User: The target is shikimate kinase from Reichenbachiella.

Target sequence: MKYPEKIFLVGMPGSGKSTLGKKLAEKLDRNFFDLDAEIERMAGWVIPDIFAQVGEDYFRELENSVLLMLIRLNEPAVIATGGGAPCHYDNMDQMNAAGTTIFLDTPLQVLVERVKQEKSSRPLVNEMADDSLTQDMETLYKKRLPQYEEASFTTNSTLEDVLLHLETIKS

Starting minibinder: MKFAEQAEKNFKDPEFLKRFKKIDKEDLLEIFDRMDAAVEERRKKGKEPEPISFKKMKKLYKAAL

Modelled complex:
Amino acid sequence: MKYPEKIFLVGMPGSGKSTLGKKLAEKLDRNFFDLDAEIERMAGWVIPDIFAQVGEDYFRELENSVLLMLIRLNEPAVIATGGGAPCHYDNMDQMNAAGTTIFLDTPLQVLVERVKQEKSSRPLVNEMADDSLTQDMETLYKKRLPQYEEASFTTNSTLEDVLLHLETIKS
Amino acid sequence: MKFAEQAEKNFKDPEFLKRFKKIDKEDLLEIFDRMDAAVEERRKKGKEPEPISFKKMKKLYKAAL
């Protein structure tokens, strides 16, 4: 592997990728990066403003490029990705080639509750009406699931389960 | 603030630049070239020019190293 191995978290909006990713990074003594936060840092705008000013196509190009920057870091890292990142360009293939991908398959009801309370910074989720949110999230989940299932493994989203799977892979 | 102006501000910020020290210089420049090519392809398709100049970002990055 040309660069130090990375660990990527993939999954739906509200799955807890950043929360679990931070805990995992701390446990493994690795730096943590949130891909969406790094995109915003590069652009100097929050993601809703990027969509409004330059459109989704440009956002996905920026997402692909910033992901490649994180992959090419000369240090091990844990990286939480945005919900759509695995589904565009060859992003999922690049992540699988650069390290371990972990699909946080959080139950739909938990996702819906979190999205309602936290107000997602992702424009696609923010456009969903509250009274159709469950159905819209389910539709998005089914659309994205083929890419998420390309992950190295799927987890019940607990730190203990992730650590157990990582121990198995290392051996 | 325009997209290009914010990008220039970021590359003058020492804390922002620390992240790029852990990427090989040629890898980062290649990524900027990819981004610049994507902007040019959008311009050829008649889409409005993007506010970020990746040639300018590349120049600012080289100056900061």

All structures and outcomes here are predicted by models, and none has been checked by experiment. What does R34L/E50D do to the binder?

Expert: R34L/E50D leaves predicted binding about the same, so the starting design remains the incumbent. The edits remove a charge from helix 3 and shorten an acidic loop residue. Neither design is placed reliably on the target, so there are no contacts to interpret.

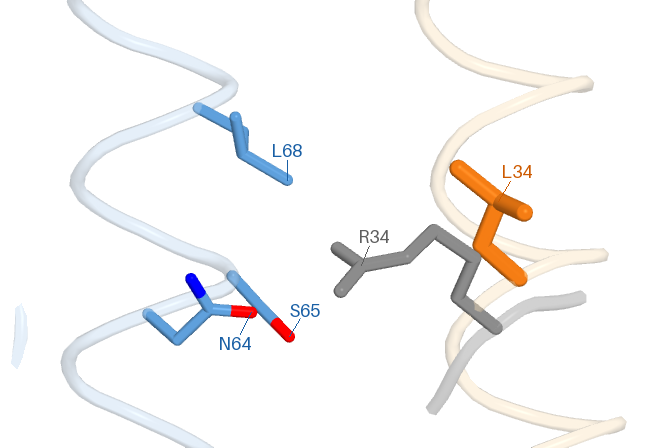
R34L with target N64, S65 and L68, showing the old side chain in gray, the new one in orange and target residues in blue. Dashes in these pictures mark polar contacts in a single prediction; only those that persist from model to model count as bonds in the text.

User: What about N10E/R19D?

Expert: N10E/R19D is predicted to impair binding and is dropped. It makes helices 1 and 2 more negative, but with the binding mode still uncertain, the cause is unclear.

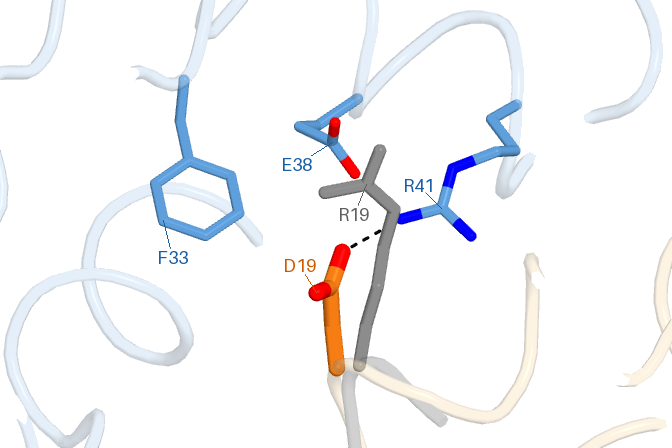
R19D with target F33, E38 and R41.

User: And I31V/R42F?

Expert: I31V/R42F is inferior by the score and is discarded. In helix 3, it trims a hydrophobic side chain and replaces a charged one with an aromatic ring. No dependable contacts explain the decline.

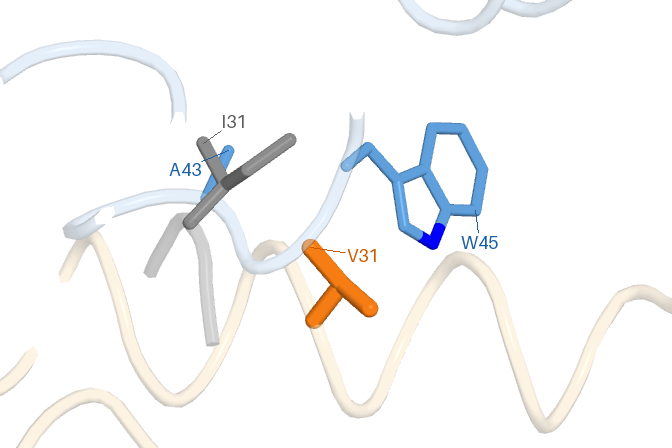
I31V with target A43 and W45, the old binder superimposed on the new pose.

User: How does F11Y/I52P fare?

Expert: F11Y/I52P is predicted to improve binding and becomes the incumbent. The binder now has a defined position, with its Y11 in helix 1 grazing target M42 and its loop residue P52 brushing target Y58. Such light contacts hardly explain the gain. The added hydroxyl or a stiffer loop may help, but their effects cannot be separated.

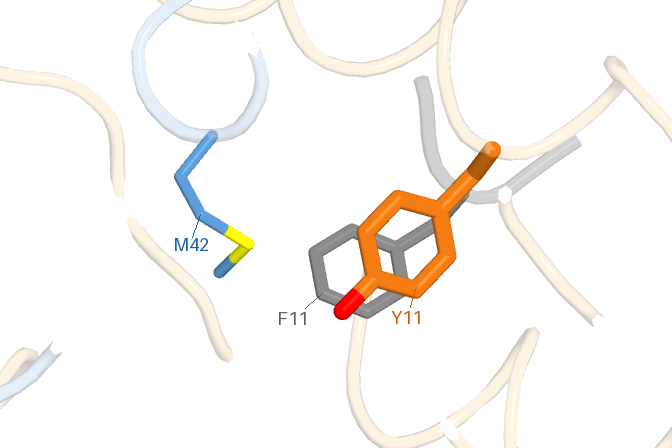
F11Y with target M42.

User: What happens with F20R/I23T?

Expert: F20R/I23T is predicted to be severely damaging and is rejected. In the incumbent, F20 in helix 2 rests against target M69, and loop residue I23 against target M69 and L73. The variant has no reliable placement, plausibly because charged and polar groups suit this hydrophobic patch poorly.

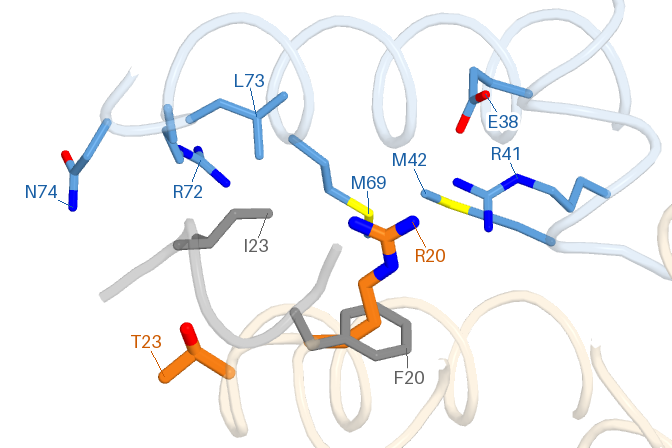
F20R/I23T with target residues including M42, M69, R72 and L73.

User: What is the effect of E30D/M35L?

Expert: E30D/M35L is predicted to be tolerated, without an advantage, so the incumbent stays. In helix 3, the shorter D30 retains the salt bridge to target R72, while L35 lies against target L62 and S65, where methionine meets M42 and S65. Binder D27 also gains a backbone hydrogen bond to target R72. Conserving charge and hydrophobicity probably accounts for the even result.

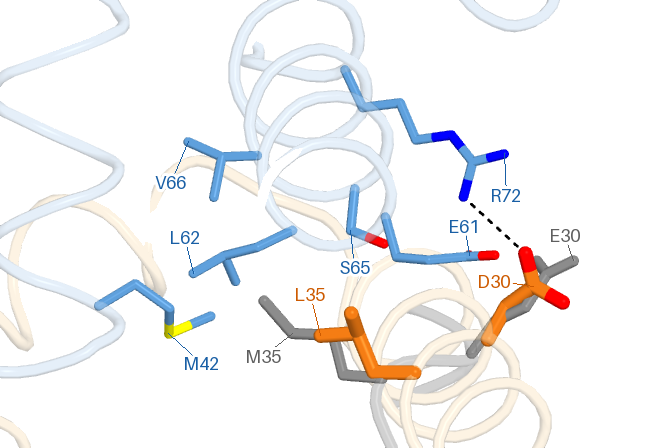
E30D/M35L with target residues including M42, L62, S65 and R72.

User: And E30F/F32Y?

Expert: The predicted effect of E30F/F32Y is strongly negative, and it is dropped. Phenylalanine cannot form binder E30's salt bridge to target R72, and tyrosine adds a hydroxyl where binder F32 skims target M42. The variant no longer docks convincingly, and either helix 3 edit could be responsible.

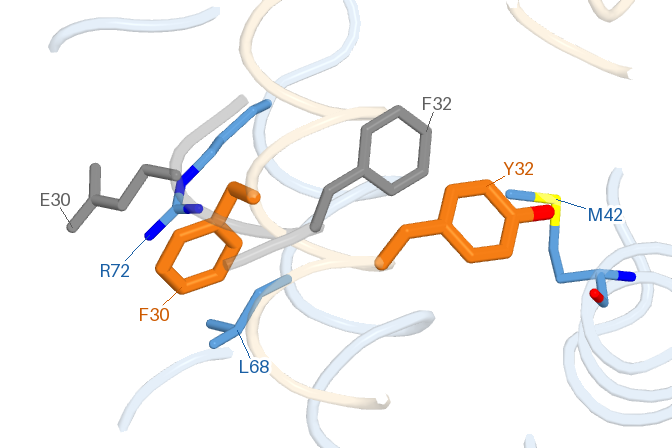
E30F/F32Y with target M42, L68 and R72.

User: What does K22L/D27Y do?

Expert: K22L/D27Y is predicted to impair binding and is not kept. The incumbent's K22, in helix 2, pairs with target E75 and makes backbone hydrogen bonds with target N74. Its D27, in helix 3, hydrogen-bonds to target Y3 and forms a salt bridge with target R72. Removing both complementary charges may be why the variant's placement becomes uncertain.

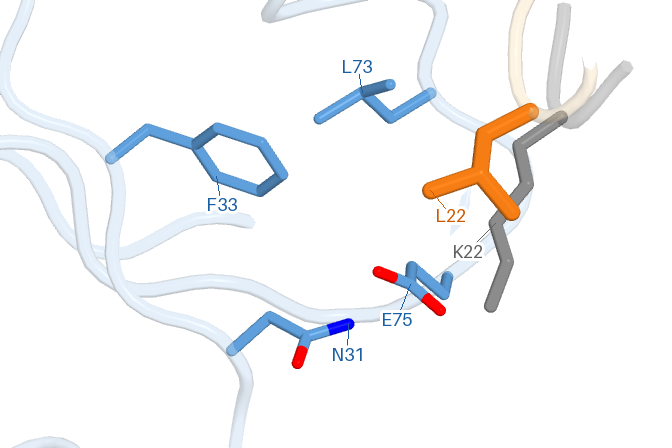
K22L with target N31, F33, L73 and E75.

User: How about R19Q/D24M?

Expert: By the score, R19Q/D24M is far inferior, so the incumbent stands. Binder R19 in helix 2 lies against target F33 and pairs with target E38, though close to the like charge of target R41. Binder loop residue D24 hydrogen-bonds to target N74. The variant lacks a trustworthy pose, perhaps from losing these polar links together.

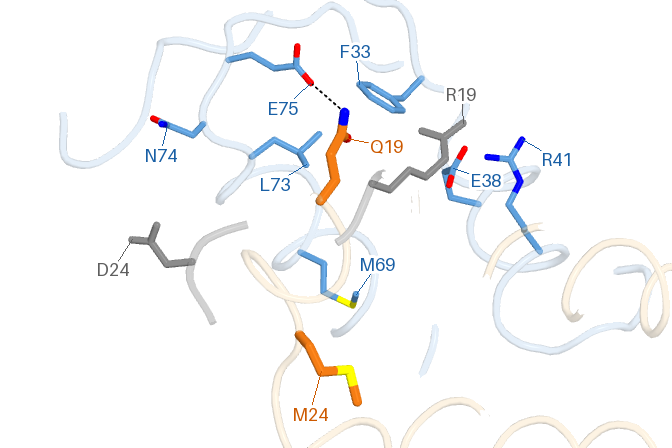
R19Q/D24M with target residues including F33, E38, R41 and N74.

User: What comes of E41K/P51L?

Expert: E41K/P51L is predicted to be advantageous and becomes the incumbent. In helix 3, binder E41 has no stable partner, whereas K41 forms a salt bridge with target E61. In the loop, P51's packing against target Y58 gives way to a light touch of L51 on target V54.

Elsewhere, binder I23, M35 and R42 gain packing against target R72, V66 and Y58 respectively, while binder F3 leaves target A43. Matching the target's negative charge is a plausible benefit, but neither edit is tested alone.

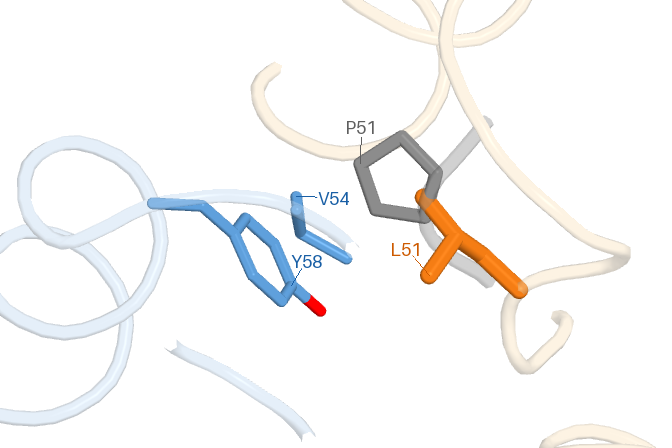
P51L with target V54 and Y58.

User: And R19A/R42Y?

Expert: The predicted effect of R19A/R42Y is about neutral, and it is not adopted. Binder A19 only grazes target L73, giving up arginine's contacts with target F33 and E38 but escaping the repulsion from target R41. In helix 3, Y42 trades the salt bridge to target E61 for a hydrogen bond and spreads over target D57, Y58 and E61. Gains and losses may cancel, and R19 appears dispensable in this setting.

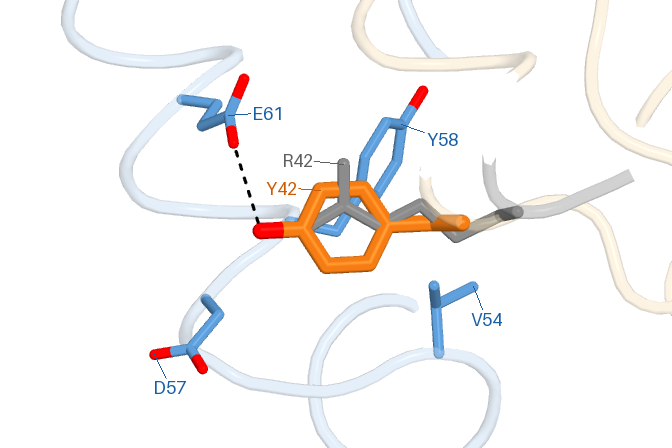
R42Y with target V54, D57, Y58 and E61.

User: What about K47E/E48K?

Expert: K47E/E48K is roughly level by the score, leaving the incumbent in place. Binder position 47 has no persistent target contact before or after, and position 48 loses only a faint one with target Q53. These loop charges seem peripheral.

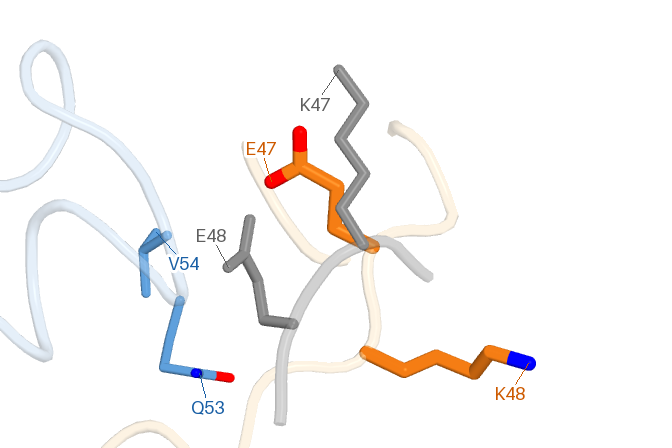
K47E/E48K with target Q53 and V54.

User: How does D13N/I23Q fare?

Expert: D13N/I23Q is predicted to be damaging and is discarded. Binder D13 forms a salt bridge with target R41, and binder I23 nestles among target M69, R72 and L73. Neither replacement amide holds a lasting contact, and the binder sits differently. The lost charge, the lost hydrophobic packing or both could explain this.

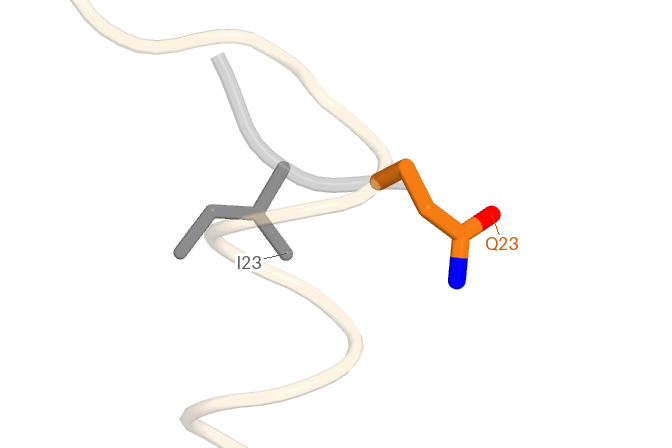
I23Q with the old binder superimposed on the new pose and no target residue near enough to draw.

User: What happens with D27E/M57L?

Expert: D27E/M57L is superior by the score and takes over as the incumbent. Binder E27 keeps the hydrogen bond to target Y3 and the packing against R72, and adds packing against Y3 and a salt bridge to target K2. In helix 4, L57 meets target M42 more lightly than methionine does.

Binder I31 gains contact with target R72, while binder K22 and D24 each lose a hydrogen bond to target N74. Glutamate's longer reach may drive the gain, though M57L could contribute.

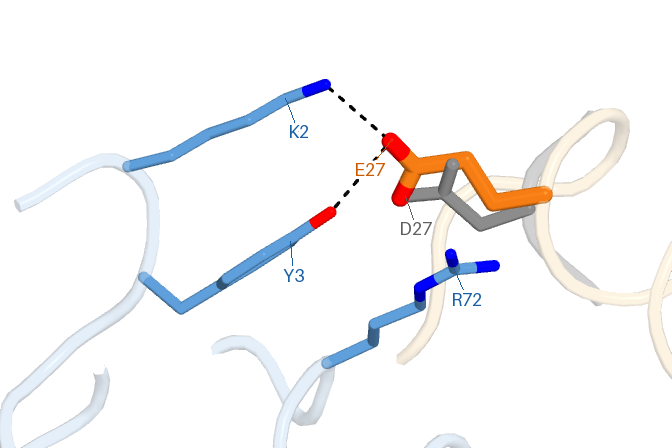
D27E with target K2, Y3 and R72.

User: And I23A/R42Y?

Expert: I23A/R42Y is predicted to impair binding and is dropped. Binder A23 only skims target Y3 and R72, where isoleucine fits against M69, R72 and L73. Binder Y42 again swaps the salt bridge to target E61 for a hydrogen bond and broader packing. Other contacts shift both ways: binder E27 gains a salt bridge to target R72, for example, while binder F20 leaves target M42. Since R42Y is tolerated alongside R19A, the smaller side chain at 23 is the likelier cause, although the backgrounds differ.

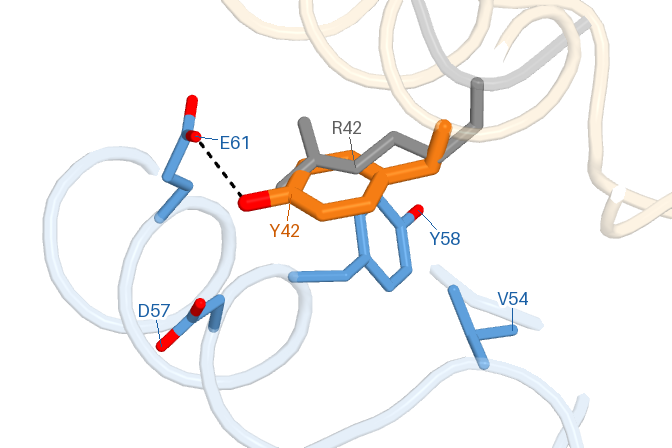
R42Y with target V54, D57, Y58 and E61.

User: What does F3W/L28K do?

Expert: For F3W/L28K, the predicted effect is sharply negative, and the incumbent stays. Binder F3 in helix 1 leans on target W45, and binder L28 in helix 3 on target M69. The variant cannot be placed with confidence. A charge facing methionine may be costly, or the larger ring may fit badly.

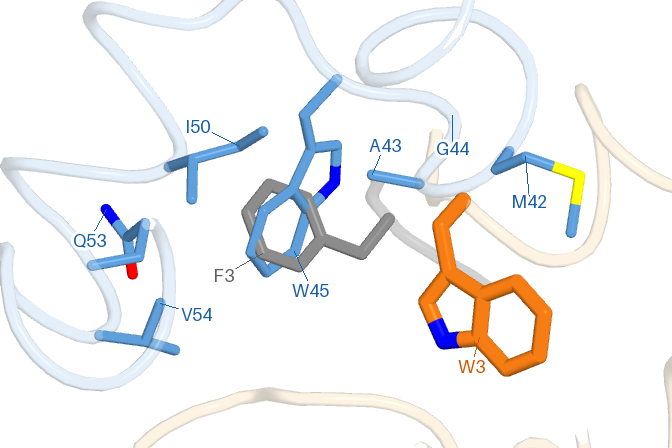
F3W with target residues including A43, G44, W45 and I50.

User: Which design is best overall, and what does this target want?

Expert: The best carries F11Y/D27E/E41K/P51L/I52P/M57L. It is far superior to the start by the score and has a confidently modelled interface.

Its sequence: MKFAEQAEKNYKDPEFLKRFKKIDKEELLEIFDRMDAAVEKRRKKGKEPELPSFKKLKKLYKAAL

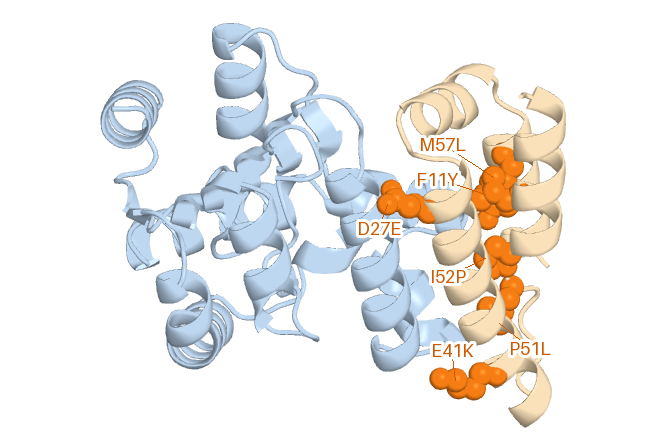
The final complex, with the target in pale blue, the binder in pale orange and side chains that differ from the start as orange spheres.

The predictions favor a hydrophobic centre, with binder F20, I23, L28, I31 and M35 covering the target surface around M42, L62, M69 and L73. Binder Y11, F16 and F54 add aromatic packing against target M42, and binder F3 meets target W45. In the loop, binder L51 and P52 rest on target V54 and A43.

Around that centre, they favor complementary charges: glutamate at binder 27 for target K2 and Y3, lysine at binder 22 for target E75, and basic residues at binder 41 and 42 for target E61. Binder D30, L35, A19 and Y42 are tolerated in the pairs tried.

They disfavor variants that make binder 23 small or polar, put a charge at 20 or 28, or replace the acids at 27 or 30 with aromatics. Because every variant pairs two edits, these preferences for single positions remain inferences.